# Nanobody substitutions at a helical surface of a TfoX N-terminal domain

The target, a TfoX N-terminal domain-containing protein from Terriglobia, had the sequence: MPNKKEYLEFVTDWLAPLGEISERGMMGGHVLYCDGVVFALVANNVLYLKADDVTRPRFEALGLGPFRPFPDNPGTMQFHLPPAEFFEDSEVMEEWGWAAVEVGRRAQAKRKPKGPRGRKKK

The starting nanobody, numbered sequentially rather than by an antibody scheme, was: DVQLVESGGGVVQPGGSLRLSCVASGYTVSRYSHGWYRQAPGKEREKVAHILINGVTRYADSAKGRFTISRDESKNTVYLQMNSLRPEDTAAYYCRARDLAGRAEYWGQGTLVTVSS

Modelled complex:
């Protein structure tokens, strides 16, 4: 099911307190960025937040199931449902949204090729 | 039992400073988000500041640059440092705690701040 434009606009507006929210189409959905950092995705008109080993226990404690975009990736649950309160309370949105952005920053740092180490001494 | 006890209110001249304390019991402050709210006579209660579980802080426009919310895990306490106080800051100040999902919410009984010459 393709994402509705109205849903994407609602989500983008709701998430705006986190920073500059942008989206990019992908097969079957959209990836969301906050200030250029991947932190969420939208598939079948459902928002999922990026998670890692630091944050995943929070999702699991509340029974917030993972999105499985790739069947051969059982050791890395990268995106999870937010709690329902995420869309009802802006403080809950900021709490979980900022955590997802931090996950994205950690993931981005791991994937960037390390350029030559700059020993900038004058 | 979750309890929040505010203290540190009082009477202060314009331009003065106060530090409000919110001592928590029954939970660890780093596991909940906290907010400071105020209610002046005849007005609706309004949020002044909040601090998320991850430590991110937000301020109402009326408080930015003058007030600082913080927490100290060793004392299980949330603070509101109020500087450059104005008569319009006169209100009862309340501490609020909220769990990670926003499903449980707790309030203190309040502490009175009066800013007058």
């Amino acid at each position: 099911m393709p994402n509705k434009k109205e849903y994407l606009e609602f989500v983008t507006d709701w998430l705006a307190p986190l920073g500059e929210i942008s989206e990019r189409g992908m097969m079957g959905g959209h990836v969301l960025y906050c200030d250029g950092v991947v932190f969420a995705l939208v598939a079948n008109n459902v928002l999922y937040l990026k998670a890692d080993d630091v944050t995943r226990p929070r999702f699991e404690a509340l029974g917030l199931g993972p999105f499985r975009p790739f069947p051969d990736n059982p050791g890395t649950m990268q995106f999870h449902l937010p709690p329902a309160e995420f869309f009802e309370d802006s403080e809950v949105m900021e709490e979980w949204g900022w955590a997802a952005v931090e996950v994205g920053r950690r993931a981005q740092a791991k994937r960037k090729p390390k350029g030559p180490r700059g020993r900038k001494k004058k | 039992d979750v309890q929040l006890v505010e203290s540190g209110g009082g009477v202060v001249q314009p331009g003065g400073s106060l530090r409000l304390s919110c001592v928590a019991s029954g939970y660890t402050v780093s596991r909940y988000s906290h907010g400071w709210y105020r209610q002046a006579p005849g007005k609706e209660r309004e949020k002044v500041a909040h601090i998320l579980i991850n430590g991110v802080t937000r301020y109402a426009d009326s408080a930015k640059g003058r007030f600082t919310i913080s927490r100290d895990e060793s004392k299980n306490t949330v603070y509101l440092q109020m500087n450059s106080l104005r008569p319009e800051d006169t209100a009862a100040y309340y501490c609020r705690a909220r769990d990670l999902a926003g499903r449980a919410e707790y309030w203190g009984q309040g502490t009175l701040v009066t800013v007058s010459s």

The site was largely helical, with the target's acidic E85, D89, E91, E94 and E95 lying among V92, W96 and W98. The nanobody's CDR2 lay against target E94, E95 and W98, while its CDR3 reached E85, D89, E91 and W96. Target E91 formed salt bridges with nanobody K47, R96 and R98.

All structures and changes in binding described here were computed, and none was measured in the laboratory. Each mutant was built from and compared with the parent, meaning the best design up to that point.

## The CDR3 edge and the CDR2 face

In the model, G102A seemed to help binding, and it was carried forward. The CDR3 glycine had grazed target V92, and alanine added only a faint contact with D89. Elsewhere, nanobody H50 gained a hydrogen bond to target E91, and R103 settled against target L62. Since alanine restricts the backbone more than glycine, it may have acted by steadying the loop.

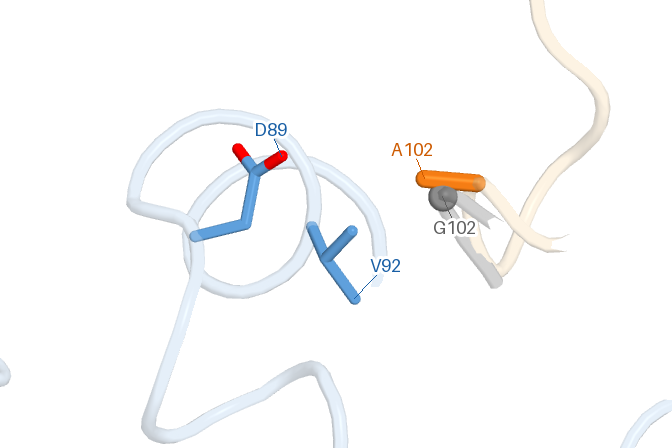
G102A is shown beside target D89 and V92, with the old side chain in gray, the new one in orange and target residues in blue. In every panel, a dashed line is a polar contact in that particular model; the discussion ignores those that don't recur across predictions.

L52F/N54V, in CDR2, was predicted to stabilize the complex and became the parent. Phenylalanine kept the leucine's contacts with target E94 and E95 and exchanged E91 for W98. Valine lay against target W98 and E102, where asparagine had only brushed E95 and W98. Nanobody V56 also met that tryptophan and S33 hydrogen-bonded to target E95, although L100 lost its contact with target R58 and its backbone hydrogen bond to W96. Nonpolar cover for the tryptophan plausibly explained the gain, but the two substitutions were not separated here.

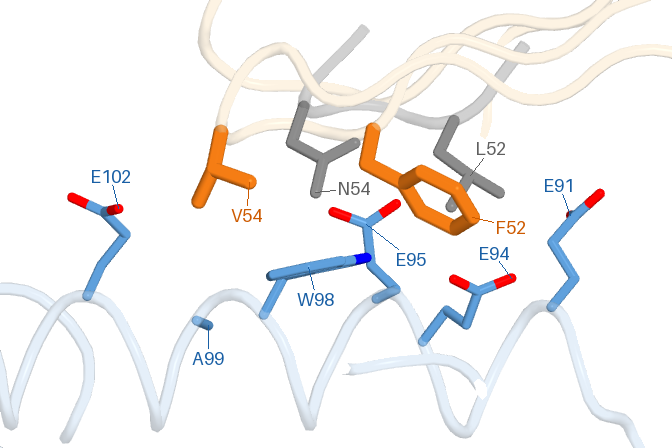
L52F/N54V is shown with target E94, E95, W98 and E102.

With F52Y, predicted affinity fell, and phenylalanine was retained. Both rings rested on target E94, E95 and W98, so the contacts did not explain the difference. The added hydroxyl may have been partly buried without a good partner.

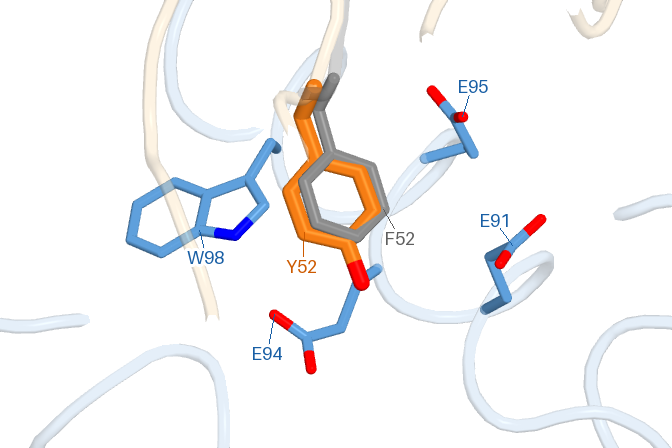
F52Y is shown with target E91, E94, E95 and W98.

## The W96 patch and the acidic ridge

R58K/L100A/A101L/A104L appeared to improve modelled binding, and all four substitutions entered the parent. L101 lay against target L62, P83, E85 and W96, whereas alanine had met only target R58. A100 gave up the leucine's packing on target E95 and W96 but formed a backbone hydrogen bond to W96. Nanobody K58 kept the salt bridge to target E94 while losing a hydrogen bond to the P17 backbone, and position 104 made no lasting contact before or after. The S33 hydrogen bond and the packing of R103 were also lost. Leucine on this mostly nonpolar patch was a likely source of the gain, though its share was not isolated.

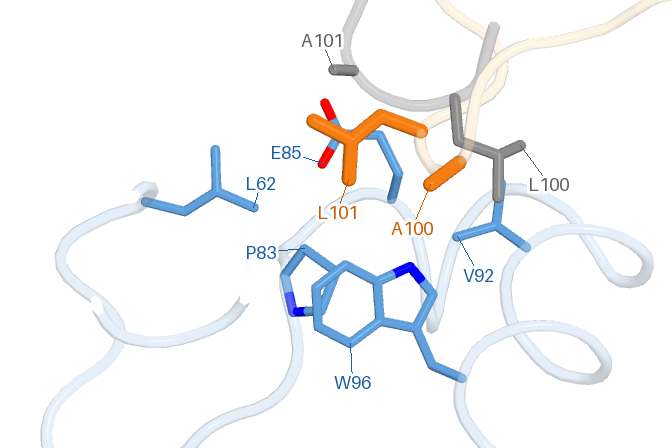
A101L and L100A are shown with target L62, P83, E85 and W96, with the old binder laid onto the new pose.

I53V/V54A/K58Y/R98E was strongly destabilizing in the prediction and was discarded. No reliable pose emerged, so only the parent's contacts could be interpreted. R98E put a negative charge where arginine had paired with target D89 and E91, and K58Y removed the charge facing target E94. The smaller residues at 53 and 54 also offered less surface to target E95 and W98.

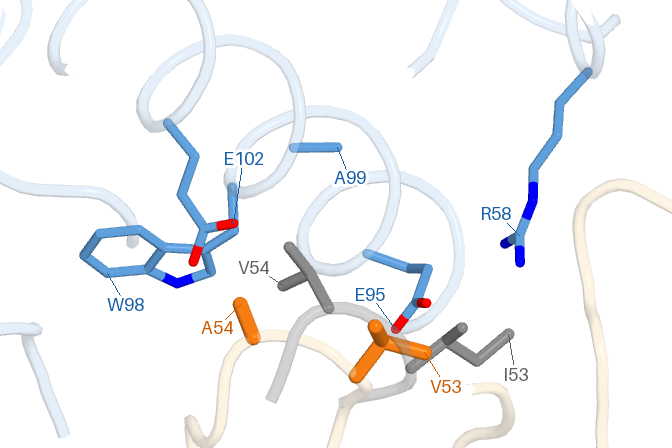
V54A and I53V are shown with target E95, W98, A99 and E102.

Under F52R/R98Y/A100I/R103Y, expected affinity dropped sharply, and the model could not place the nanobody with confidence. The tyrosines replaced arginines that had bridged to target D89, E91 and E85. F52R put a charge where a ring had covered target W98, and A100I added bulk beside the backbone bond to W96. Any of these could have contributed.

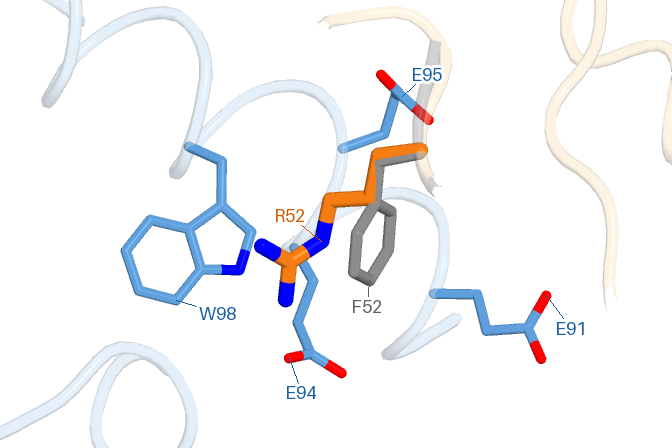
F52R is shown with target E94, E95 and W98, with the mutant laid onto the parent's pose.

I53F/K58I/L101G/R103G seemed to hurt predicted binding severely. The salt bridges from positions 58 and 103 to target E94 and E85 disappeared, and G101 merely skimmed the patch that leucine had covered. F53 lay against target R58, E95 and A99 but lacked the isoleucine's backbone hydrogen bond to E95. New contacts from nanobody S33 and A100 evidently did not compensate.

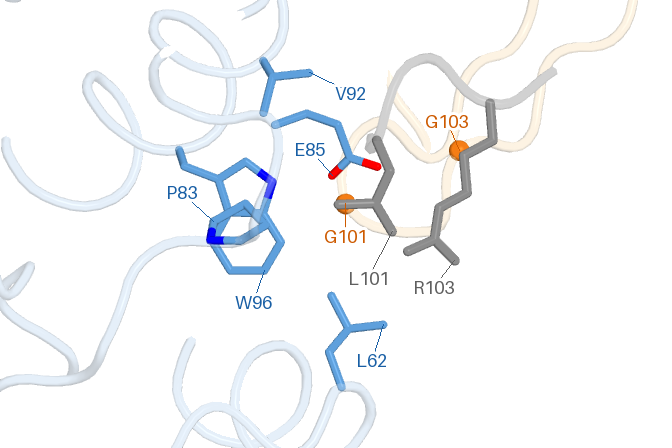
L101G and R103G are shown with target L62, P83, E85 and W96.

## The W98 face and its charged neighbors

F52L/V54N/K58R/A100L, which restored four starting residues, was computed to be strongly destabilizing. R58 regained its hydrogen bond to the target P17 backbone, and L100 packed more widely while keeping the backbone bond to target W96. However, L52 no longer reached target W98, and N54 only grazed it, losing the valine's backbone bond to E95 and contact with E102. Loss of cover on that tryptophan was the most apparent explanation.

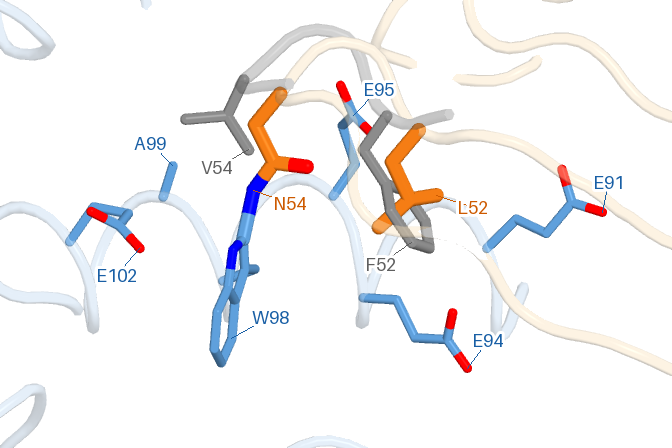
F52L and V54N are shown with target E94, E95, W98 and E102.

With F52E/R96D, predicted affinity fell steeply, and no dependable pose was found. In the parent, F52 had rested on target E94, E95 and W98, and R96 had formed a salt bridge with E91. Both substitutions brought carboxylates toward an acidic surface, making repulsion a likely cause.

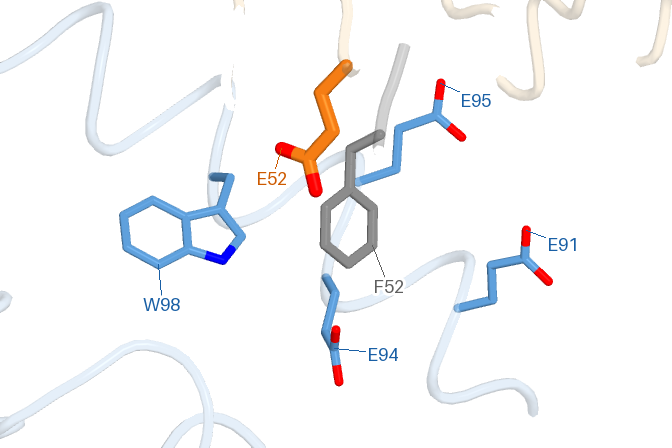
F52E is shown with target E91, E94, E95 and W98.

F52K/L101M appeared very harmful to modelled binding and also left the pose uncertain. Lysine might have complemented target E94 and E95, but it could not offer W98 a flat, nonpolar face. Methionine was a more flexible replacement for the leucine beside target W96. The pair suggested that added positive charge was no substitute for fit, although neither substitution could be blamed alone.

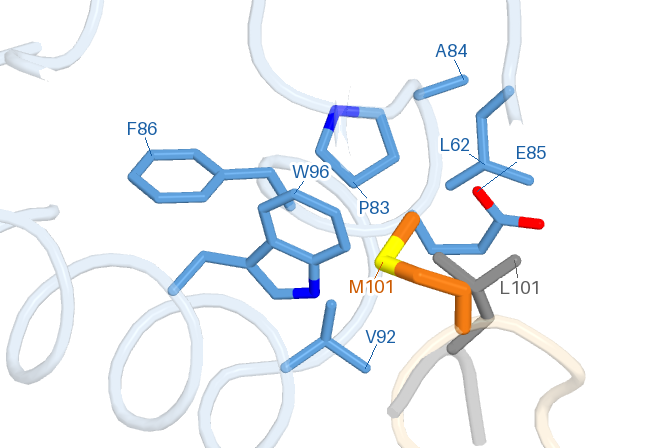
L101M is shown with target L62, P83, E85 and W96, with the mutant laid onto the parent's pose.

S33D/V54L/R98A/L101F was predicted to destabilize the complex greatly, with no trustworthy pose. Aspartate replaced a CDR1 serine lying close to target E95, and R98A removed the bridges to target D89 and E91. The larger residues at 54 and 101 may also have crowded target W98 and W96, respectively.

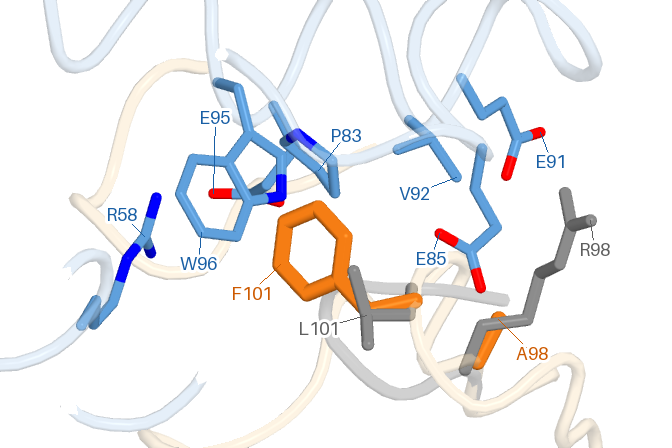
L101F and R98A are shown with target E85, E91, V92 and W96, with the mutant laid onto the parent's pose.

## CDR3 along E91 and W96

Under A100V, computed affinity declined. Valine packed against target E95 and W96, but the alanine's backbone hydrogen bond to W96 was lost. Leucine had made that bond in some earlier designs, so size alone was an unlikely cause. Branching close to the backbone may instead have disturbed the loop.

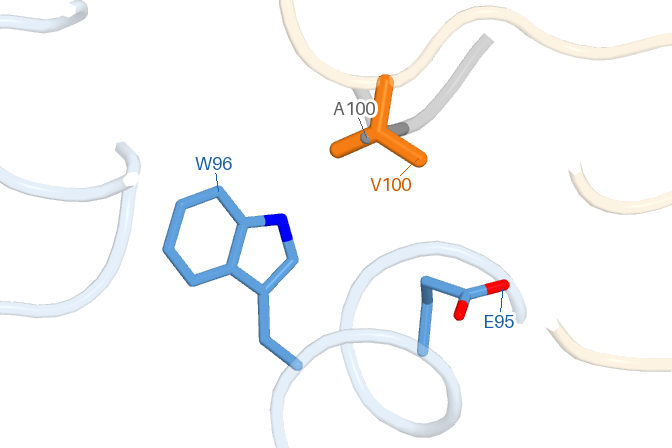
A100V is shown with target E95 and W96.

R98S/R103G seemed to weaken predicted binding greatly. Neither new residue held a contact, whereas the arginines had bridged to target D89, E91 and E85. Nanobody K47 also lost its bridge to target E91, A100 its bond to W96, and L101 its contact with L62. New contacts from A100 to target E91 and from L101 to V92 suggested that the loop had shifted without its charged anchors.

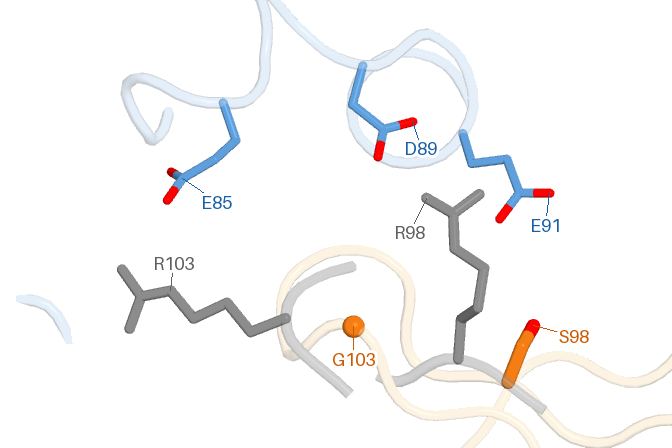
R98S/R103G is shown with target E85, D89 and E91.

## CDR2 along E95 and W98

F52L alone was destabilizing in the model. Leucine still met target E94, E95 and W98, but nanobody V54 lost its packing on W98. The phenyl ring therefore seemed to support the neighboring contact as well as making its own.

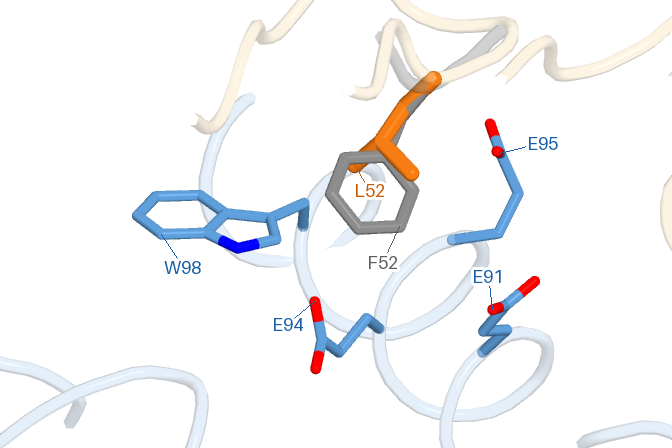
F52L is shown with target E94, E95 and W98.

With I53V, predicted affinity stayed about the same, and the parent was kept. Valine preserved both the packing and the backbone hydrogen bond to target E95, so the extra carbon of isoleucine appeared dispensable.

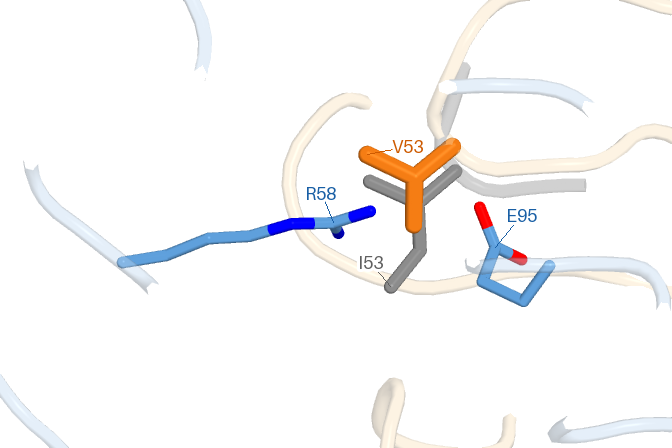
I53V is shown with target R58 and E95.

I53F/V56P appeared to damage modelled binding badly and yielded no credible pose. In the parent, I53 had bonded to target E95 through the backbone, and V56 had rested on target W98. Phenylalanine had lacked that bond in an earlier mutant, and proline may have distorted CDR2, but their effects were not separated.

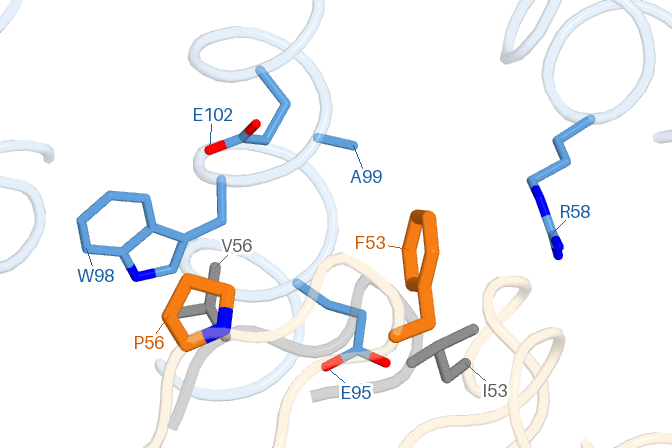
I53F/V56P is shown with target E95, W98, A99 and E102.

## Requirements of the site

The best design carried L52F/N54V/R58K/L100A/A101L/G102A/A104L. It had a confidently modelled interface and was predicted to bind far better than the starting nanobody.

Its sequence was: DVQLVESGGGVVQPGGSLRLSCVASGYTVSRYSHGWYRQAPGKEREKVAHIFIVGVTKYADSAKGRFTISRDESKNTVYLQMNSLRPEDTAAYYCRARDALARLEYWGQGTLVTVSS

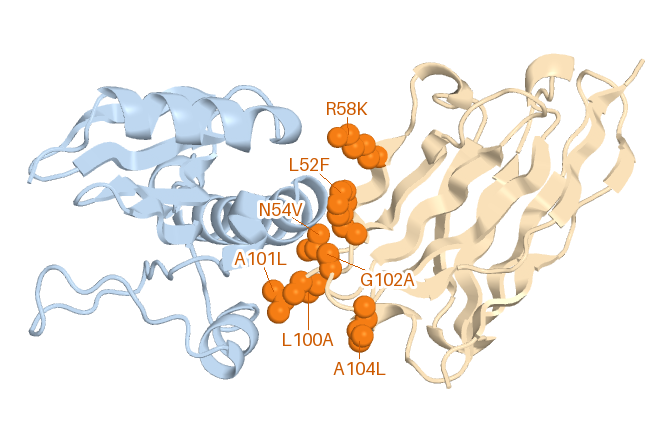
The final complex is shown with the target in pale blue, the binder in pale orange and side chains that differ from the start as orange spheres.

The predictions favored nonpolar cover for two target tryptophans. At target W98, nanobody position 52 did better with phenylalanine than with leucine or tyrosine, and it was flanked by valines at 54 and 56. At the patch around target W96, the preferred arrangement was leucine at 101 with alanine at 100 and 102. Isoleucine or valine at 53 supported the backbone bond to target E95.

Around these contacts, the predictions favored positive side chains: nanobody K47, R96 and R98 at target E91, with R98 also reaching D89, K58 at target E94, and R103 at target E85. They disfavored removing these charges, adding acidic residues, charging position 52, and placing valine at 100. Apart from the single substitutions at 52, 53, 100 and 102, these preferences were inferred from combined mutants and modelled contacts, and were correspondingly less certain.